Student: A phenylalanine on one of the target's helices lies within reach of both CDR1 and CDR3 of this nanobody. The target is a bacterial WYL domain-containing protein, with this sequence: MSSSQHRHDRLAQRLTFIITQLFKGETLSLKGLAQEFNVSVRTLQRDFNERLIYLDLDYKAGCYWLAKSQRFFRTDKDILQFASMTSMVPFFPSLDRKLISVLLDSEEAPPYLIYHEAPQHSPSLFGAFAVLTQAIIDKRCIQFLYCDTTVKGIAPYKLIYFDGHWYFCGVKVRNKTIQVFYLKEMSDVFVTQHTFIKQQEVEQLIQQPQFIMALPHFHYIKTLMMSS

The nanobody starts as: EVQLVESGGGTVQPGGSLRLSCEVSGTISIINFTGWDRQAPGKQRELVATIFRTDILKYADSVKGRFAISRDKDKNTVYLEMNNLKPEDTAVYYCDVLYFDRELGALGLSWGQGTQVTVSS

Backbone model:
């Protein structure tokens, strides 16, 4: 009978819509869904409580949404990893669970003020920083415009922040030379189809103190060279 | 562009000496530093010695007092004098140079193919 087929089609469409909206982060009203699909609130309660029982849902005042446990959470390990990556660990006598809870308390201002000089202009969410980040992760060669010159055949390795500036470090594939560019002067970053294999010696060289400490002199040396 | 030619490697007995040379040539810009690093099989590449444009010298703790880095500015050559060599000094030694590339307006870091140093007991 076509009535039974129509019920299964309508059920599948309704459940698909509900699941899609929940994973987009939407809060779903029982009354709103009842009007949308022309079904009773009881039918929707069966949907949420029986058919979708495998989802971890929160409920309040006639609305459902995905529980926090299915979205995102942080562990103490993740927080300590971030502190280590940003070189914050040495600032404190002990970066333990008690101190972390004081630092992350959203209800009270912490008793500490740590000041870092940020770059004059933050990188754009969708600009060169984002494109380079993805290219480094995907191990894909790039080309870009730098100071009105087109640079091609670069294997991207690292974005480095030091002393108020972002730098981009890559390898010229043709001759295996590490090249360092000032991120602010890069534009039109294009990710090519060519992939590369990261070389361990490059990773090690760009992390050495003498290399990192030379980066601020970049601008000074550039000024001297341009004046002659 | 910039080329590096390393020489002076070889096999010596413990307590022996070697002198490594690194000649830098090609399109010359301002050199920020020249140095040596090394890599033993199965180990990470490690810094050995650096000489900066300012003539500041930097050594790894493991080679202080035994190795000396020096420079001949007229020949664009950097030397590594290695004395009292130990089996743990066995590695491929690479010369590297950090320079400013005038044409690009960027920094370049280049290194050579390396020279083998073997200290056999």
């Amino acid at each position: 009978m076509s009535s039974s087929q129509h019920r299964h089609d309508r059920l599948a469409q309704r459940l698909t819509f509900i699941i899609t909206q929940l994973f987009k982060g939407e809060t779903l009203s029982l009354k709103g869904l009842a009007q949308e699909f022309n079904v009773s609130v009881r039918t929707l309660q069966r949907d949420f409580n029986e058919r979708l029982i495998y989802l971890d849902l929160d409920y309040k005042a006639g609305c459902y949404w995905l529980a926090k446990s299915q979205r995102f959470f942080r562990t103490d390990k993740d927080i300590l990893q971030f502190a280590s990556m940003t070189s914050m660990v040495p600032f404190f006598p002990s970066l333990d669970r008690k101190l972390i809870s004081v630092l992350l308390d959203s209800e009270e201002a912490p008793p500490y003020l740590i000041y870092h000089e940020a770059p004059q202009h933050s990188p754009s969410l969708f600009g060169a920083f984002a494109v380079l980040t993805q290219a480094i992760i995907d191990k894909r060669c790039i080309q870009f415009l730098y100071c009105d010159t087109t640079v091609k055949g670069i294997a991207p390795y690292k974005l480095i922040y030091f002393d108020g500036h972002w730098y981009f470090c890559g390898v010229k594939v043709r001759n295996k030379t590490i090249q360092v560019f000032y991120l602010k002067e890069m534009s039109d970053v294009f990710v090519t189809q060519h992939t590369f294999i990261k070389q361990q010696e490059v990773e090690q060289l760009i992390q050495q103190p003498q290399f990192i400490m030379a980066l601020p002199h970049f601008h000074y040396i550039k000024t001297l060279m341009m004046s002659s | 562009e910039v080329q590096l030619v390393e020489s002076g490697g070889g096999t010596v007995q413990p307590g022996g000496s070697l002198r490594l040379s690194c000649e830098v040539s090609g399109t010359i810009s301002i050199i920020n530093f020249t140095g040596w690093d090394r890599q033993a099989p199965g180990k990470q590449r490690e810094l050995v010695a650096t000489i900066f444009r300012t003539d500041i010298l930097k050594y790894a703790d493991s080679v202080k007092g035994r190795f000396a880095i020096s420079r001949d500015k007229d020949k664009n050559t950097v030397y590594l004098e290695m004395n009292n060599l130990k089996p743990e000094d066995t590695a491929v030694y690479y010369c590297d140079v950090l320079y400013f590339d005038r044409e690009l307006g960027a920094l370049g870091l280049s290194w050579g193919q390396g020279t083998q140093v073997t200290v056999s007991s």

What surrounds that phenylalanine?

Tutor: It is Phe211, numbering sequentially along each chain rather than by an antibody scheme. With Leu205, Phe218, Ile221 and Met225, it forms a nonpolar helical surface beside a strand, where the target's Ile178 and Val180 make backbone hydrogen bonds with the binder's CDR3. All structures and outcomes here are computed, so they forecast binding rather than measure it.

Student: What does p.Phe100Leu do in CDR3?

Tutor: It is predicted to weaken binding. Leucine keeps the same target neighbors, Phe218, Ile221 and Met225, while the binder's framework Gln44 loses contact with the target's Gln204. A broad aromatic ring probably covers this nonpolar patch better.

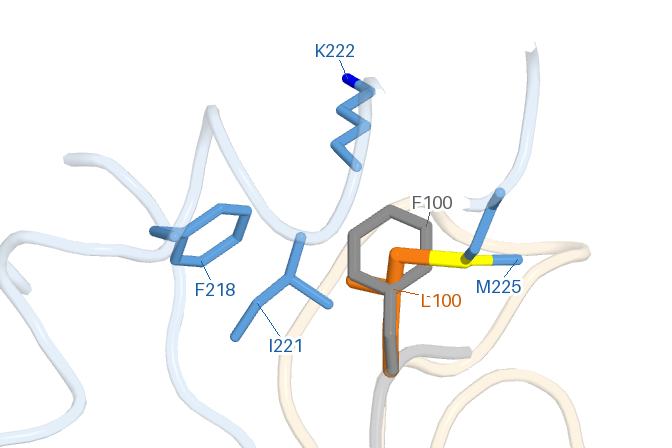
The p.Phe100Leu substitution beside Phe218, Ile221, Lys222 and Met225, with the old side chain gray, the new one orange and target residues blue. In every panel, a dashed line is a polar contact in that particular model; the discussion ignores those that don't recur across predictions.

Student: And p.Thr50Ser/p.Arg102Asn/p.Gly108Arg?

Tutor: The modelled interface deteriorates sharply, leaving no reliable placement for the binder. In the parent sequence, Thr50 in CDR2 grazes the target's Gln210, and Arg102 in CDR3 rests on Met225. Gly108 sits between the binder residues that pair with the target strand, so arginine might crowd that pairing, but the three effects can't be separated.

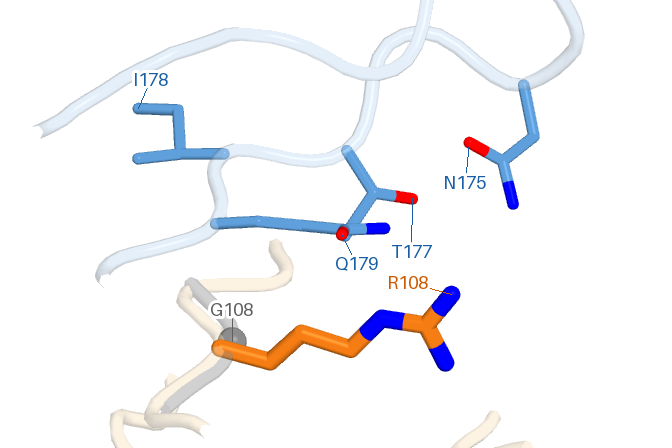
The p.Gly108Arg substitution near the target's Asn175, Thr177, Ile178 and Gln179.

Student: What about p.Leu98Arg alone?

Tutor: It is computed to be strongly unfavorable, with no dependable binding arrangement. Leu98 in CDR3 lies against the target's Phe211, and burying a charge in that oily spot is likely costly.

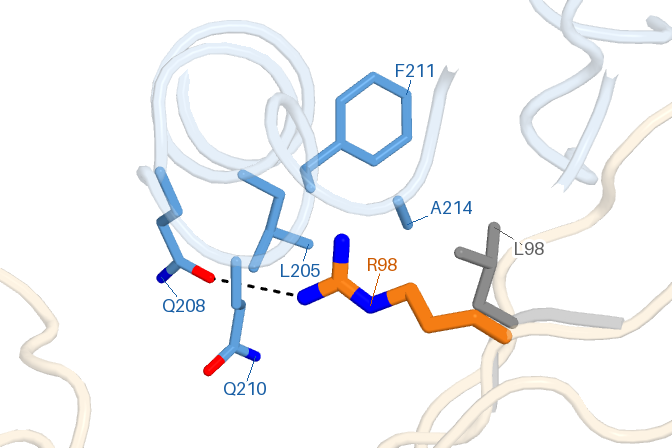
The p.Leu98Arg substitution among the target's Leu205, Gln208, Gln210, Phe211 and Ala214.

Student: How does p.Leu107Ile/p.Leu109Val fare?

Tutor: It is predicted to destabilize the complex severely, and the binder's position becomes uncertain. These CDR3 leucines supply the backbone bonds to the strand. Leu107's side chain also meets the target's Val180 and Phe218, while Leu109's meets Ile178, Leu205 and Phe211. Both replacements branch closer to the backbone, which may fit poorly despite being just as nonpolar in character.

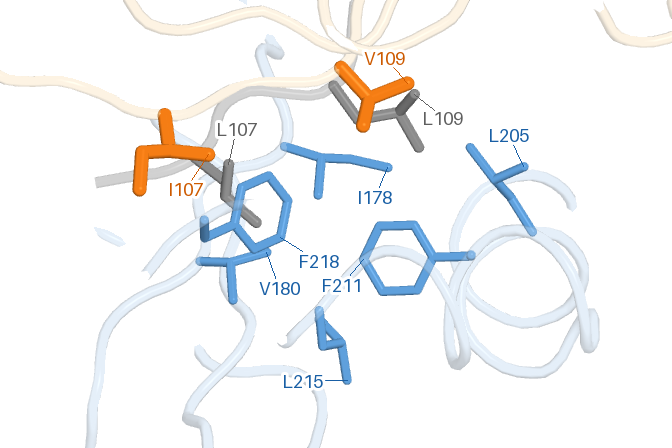
The p.Leu107Ile/p.Leu109Val substitutions with the target's Ile178, Val180, Leu205, Phe211 and Phe218.

Student: And next door, p.Ser110Leu?

Tutor: The modelled interface deteriorates. Ser110 hydrogen-bonds to the target's Thr177, whereas leucine only brushes Thr177 and Lys176. The binder's Arg102 gains a hydrogen bond to the Met225 backbone, but Gln44 slips off Gln204 and Leu109 off Leu205. A small hydroxyl seems better suited to this polar edge.

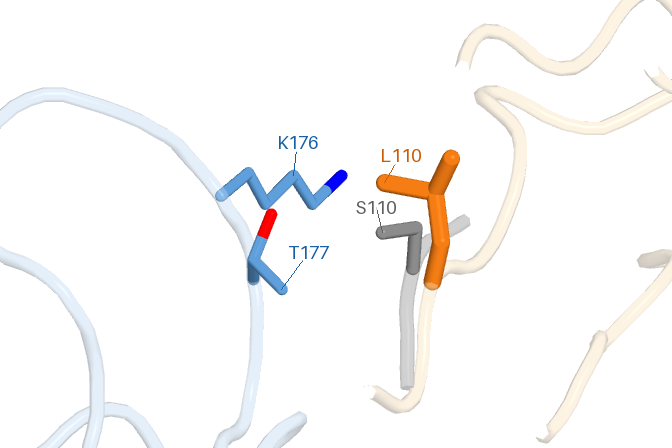
The p.Ser110Leu substitution beside the target's Lys176 and Thr177.

Student: What happens with p.Phe52Ile/p.Lys58Leu/p.Phe100Glu?

Tutor: Predicted binding weakens greatly, and no trustworthy complex emerges. In CDR2 of the parent sequence, Phe52 leans on the target's Gln210, and Lys58 has no lasting partner. Glutamate at 100 would bring charge to the patch around the target's Phe218, a plausible but unproven cause.

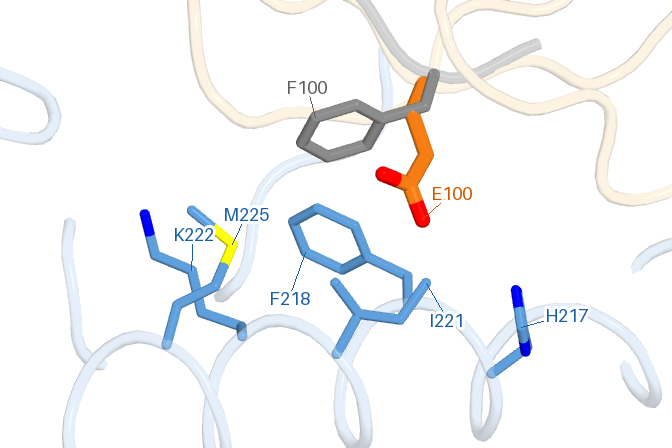
The p.Phe100Glu substitution facing the target's Phe218, Ile221, Lys222 and Met225.

Student: And p.Phe33Trp/p.Leu109Ile?

Tutor: This pair is computed to be highly unfavorable, again without a credible placement. Phe33 in CDR1 contacts the target's Gln210 and Phe211. Tryptophan may be too bulky there, or isoleucine may fit badly between the target's strand and helices.

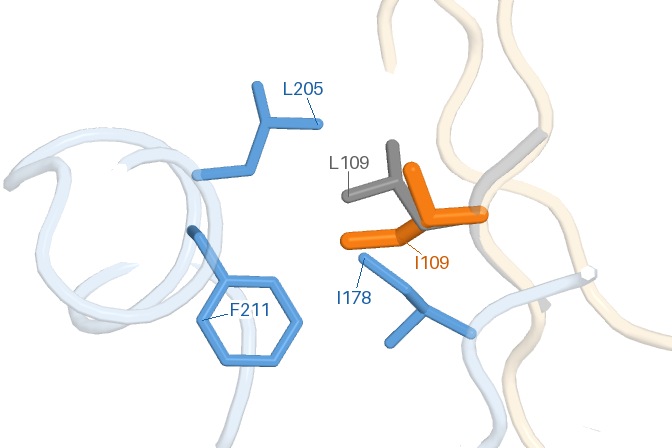
The p.Leu109Ile substitution by the target's Ile178, Leu205 and Phe211.

Student: What does p.Lys58Leu do by itself?

Tutor: It is predicted to strengthen binding, and this variant becomes the parent sequence. Where lysine had no steady partner, leucine settles against the target's Pro209 and Gln210. The binder's Phe33 also gains Ala214, Thr50 closes on Gln210, and Phe52 reaches Met213. A nonpolar side chain apparently helps this whole face sit closer, so the earlier triple's loss probably came from its other substitutions.

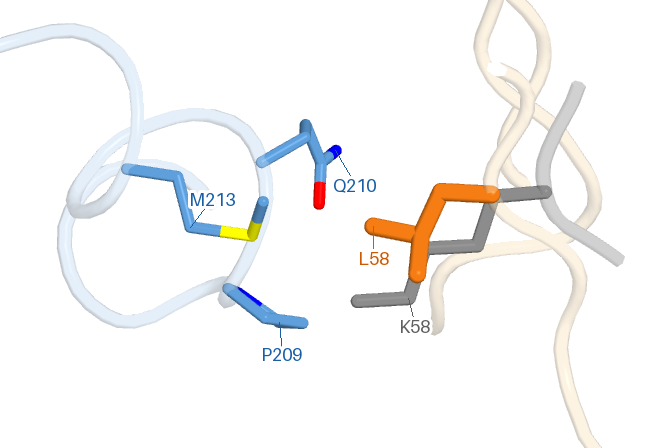
The p.Lys58Leu substitution near the target's Pro209, Gln210 and Met213.

Student: How about p.Leu107Met/p.Leu109Gly?

Tutor: The modelled interface deteriorates greatly. Both backbone bonds survive, and Met107 even adds the target's Leu215. But glycine gives up the side-chain contacts with Ile178, Leu205 and Phe211, and the binder's Arg45 also loses Leu205. This suggests that strand pairing needs nonpolar filling beside it.

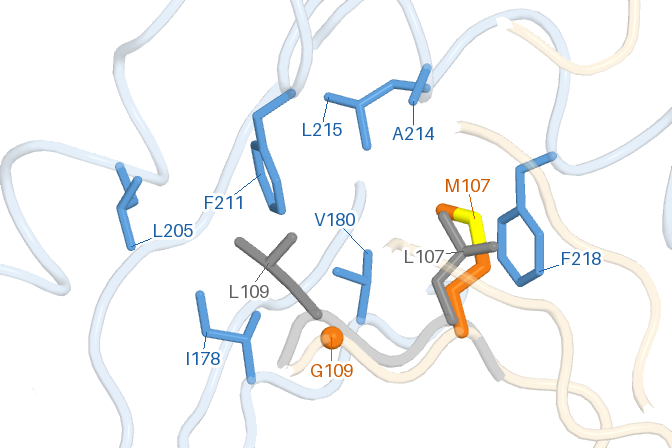
The p.Leu107Met/p.Leu109Gly substitutions with the target's Ile178, Val180, Leu205, Phe211, Leu215 and Phe218.

Student: And p.Phe33Tyr/p.Leu98Met?

Tutor: Together they are predicted to stabilize the complex, and both are carried forward. Tyr33 keeps the target's Gln210, Phe211 and Ala214, while Met98 holds Phe211 and extends to Ala214. The gain comes even though the binder's Leu104 leaves Phe181 and Leu109 leaves Leu205. Methionine's flexible reach may help, but neither substitution is tested alone.

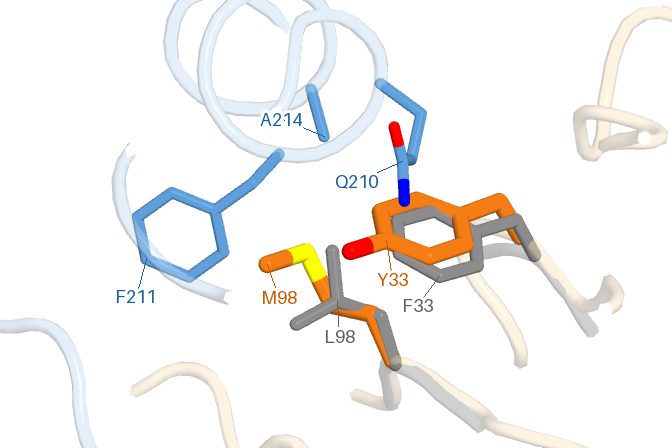
The p.Phe33Tyr/p.Leu98Met substitutions against the target's Gln210, Phe211 and Ala214.

Student: What follows from p.Asn32Trp/p.Met98Val?

Tutor: Binding is predicted to weaken substantially. Asn32 in CDR1 touches the target's Ile221; tryptophan adds Ala214 and His217, and Tyr33 gains a hydrogen bond to the Phe211 backbone. However, Val98 hardly reaches Phe211 and loses Ala214, while the binder's Leu58 leaves Gln210. Valine may be too short, or tryptophan may displace the binder.

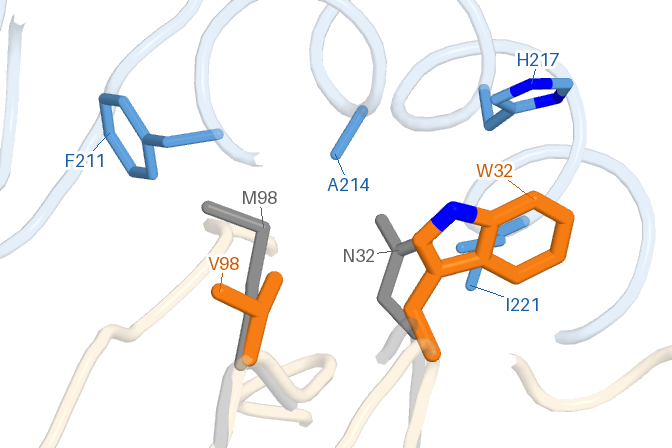
The p.Asn32Trp/p.Met98Val substitutions near the target's Phe211, Ala214, His217 and Ile221.

Student: And p.Tyr99Leu/p.Asp101Asn/p.Leu109Tyr, all in CDR3?

Tutor: That variant is computed to be unfavorable. The faint contacts of Tyr99 with the target's Thr177 and of Asp101 with Gln179 disappear. Tyr109 keeps leucine's contacts and regains Leu205. In the framework, Leu47 picks up Gln210, while Arg45 stops packing against Gln204. These mixed changes don't clearly explain the loss.

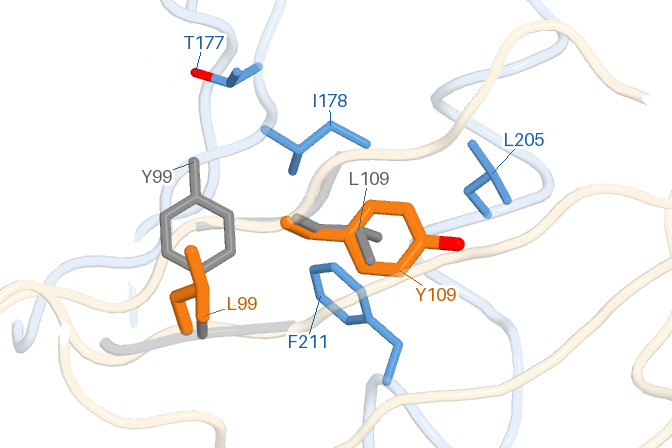
The p.Tyr99Leu/p.Leu109Tyr substitutions with the target's Thr177, Ile178, Leu205 and Phe211.

Student: What about p.Phe52Ile/p.Leu58Phe?

Tutor: It is predicted to destabilize the complex drastically, with no convincing arrangement left. In the parent sequence, Phe52 covers the target's Gln210 and Met213, and Leu58 covers Pro209 and Gln210. Moving the ring from 52 to 58 may spoil that fit. Both variants with Ile52 fare badly, though each has other changes.

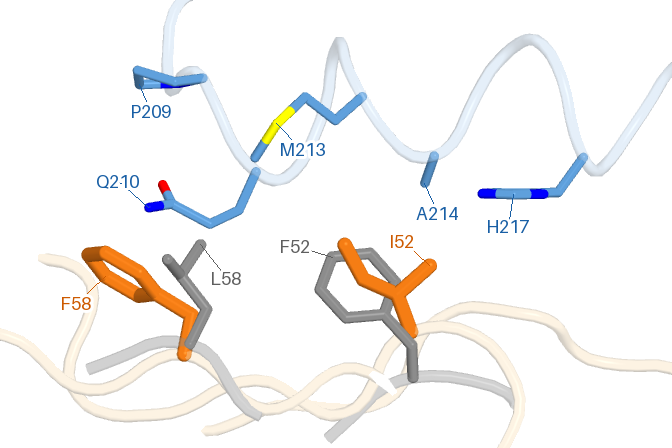
The p.Phe52Ile/p.Leu58Phe substitutions beside the target's Pro209, Gln210, Met213 and Ala214.

Student: And p.Asn32Gln/p.Asp55Gly/p.Tyr99Trp?

Tutor: The modelled interface improves, and all three are kept. Trp99 lies against the target's Thr177, which tyrosine only skimmed, and the binder's Leu104 recovers Phe181. Gln32 has a lighter hold on Ile221 than asparagine did, and Ile30 loses that contact. Position 55 in CDR2 has no steady partner before or after. The larger ring at 99 may contribute, but its share isn't isolated.

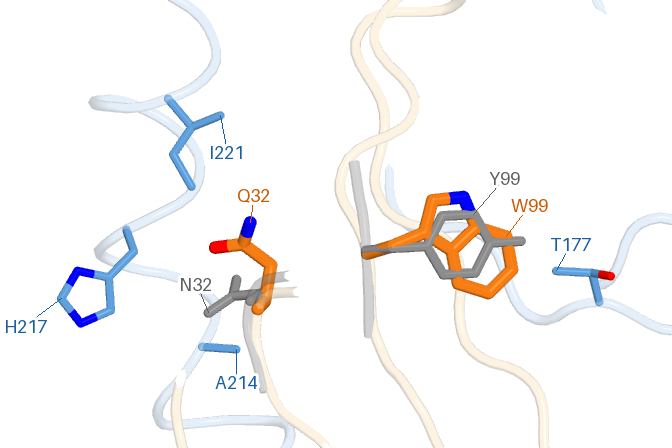
The p.Asn32Gln/p.Tyr99Trp substitutions near the target's Thr177, Ala214, His217 and Ile221.

Student: Which design comes out best overall?

Tutor: That last variant, p.Asn32Gln/p.Phe33Tyr/p.Asp55Gly/p.Lys58Leu/p.Leu98Met/p.Tyr99Trp relative to the start. It is predicted to bind far more strongly than the starting design, with a confidently modelled interface. Its sequence is: EVQLVESGGGTVQPGGSLRLSCEVSGTISIIQYTGWDRQAPGKQRELVATIFRTGILLYADSVKGRFAISRDKDKNTVYLEMNNLKPEDTAVYYCDVMWFDRELGALGLSWGQGTQVTVSS

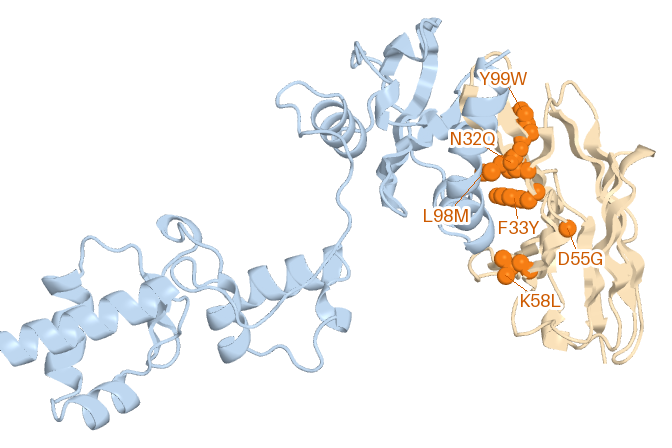
The whole final complex, with the target pale blue, the binder pale orange and side chains that differ from the start as orange spheres.

Student: So what does this target want from a binder?

Tutor: The predictions favor a CDR3 that pairs with the target's Ile178 and Val180, with leucines at 107 and 109 filling the space toward the helices. They favor a long nonpolar side chain at 98 against Phe211, and an aromatic ring at 100 over Phe218, Ile221 and Met225. Along the helix from Pro209 to Ala214, the preferred binder set is Tyr33, Phe52 and Leu58. Near the target's Thr177, serine suits 110, and tryptophan at 99 belongs to the best combination. The framework helps too, with Arg45 bonding to Gln204 and Trp111 resting on Ile178, Val202 and Leu205.

The single substitutions argue against arginine at 98, lysine at 58, and leucine at 100 or 110. With less certainty, the combinations argue against charge at 100, bulk at 108, isoleucine at 52, and short or beta-branched side chains at 98, 107 and 109.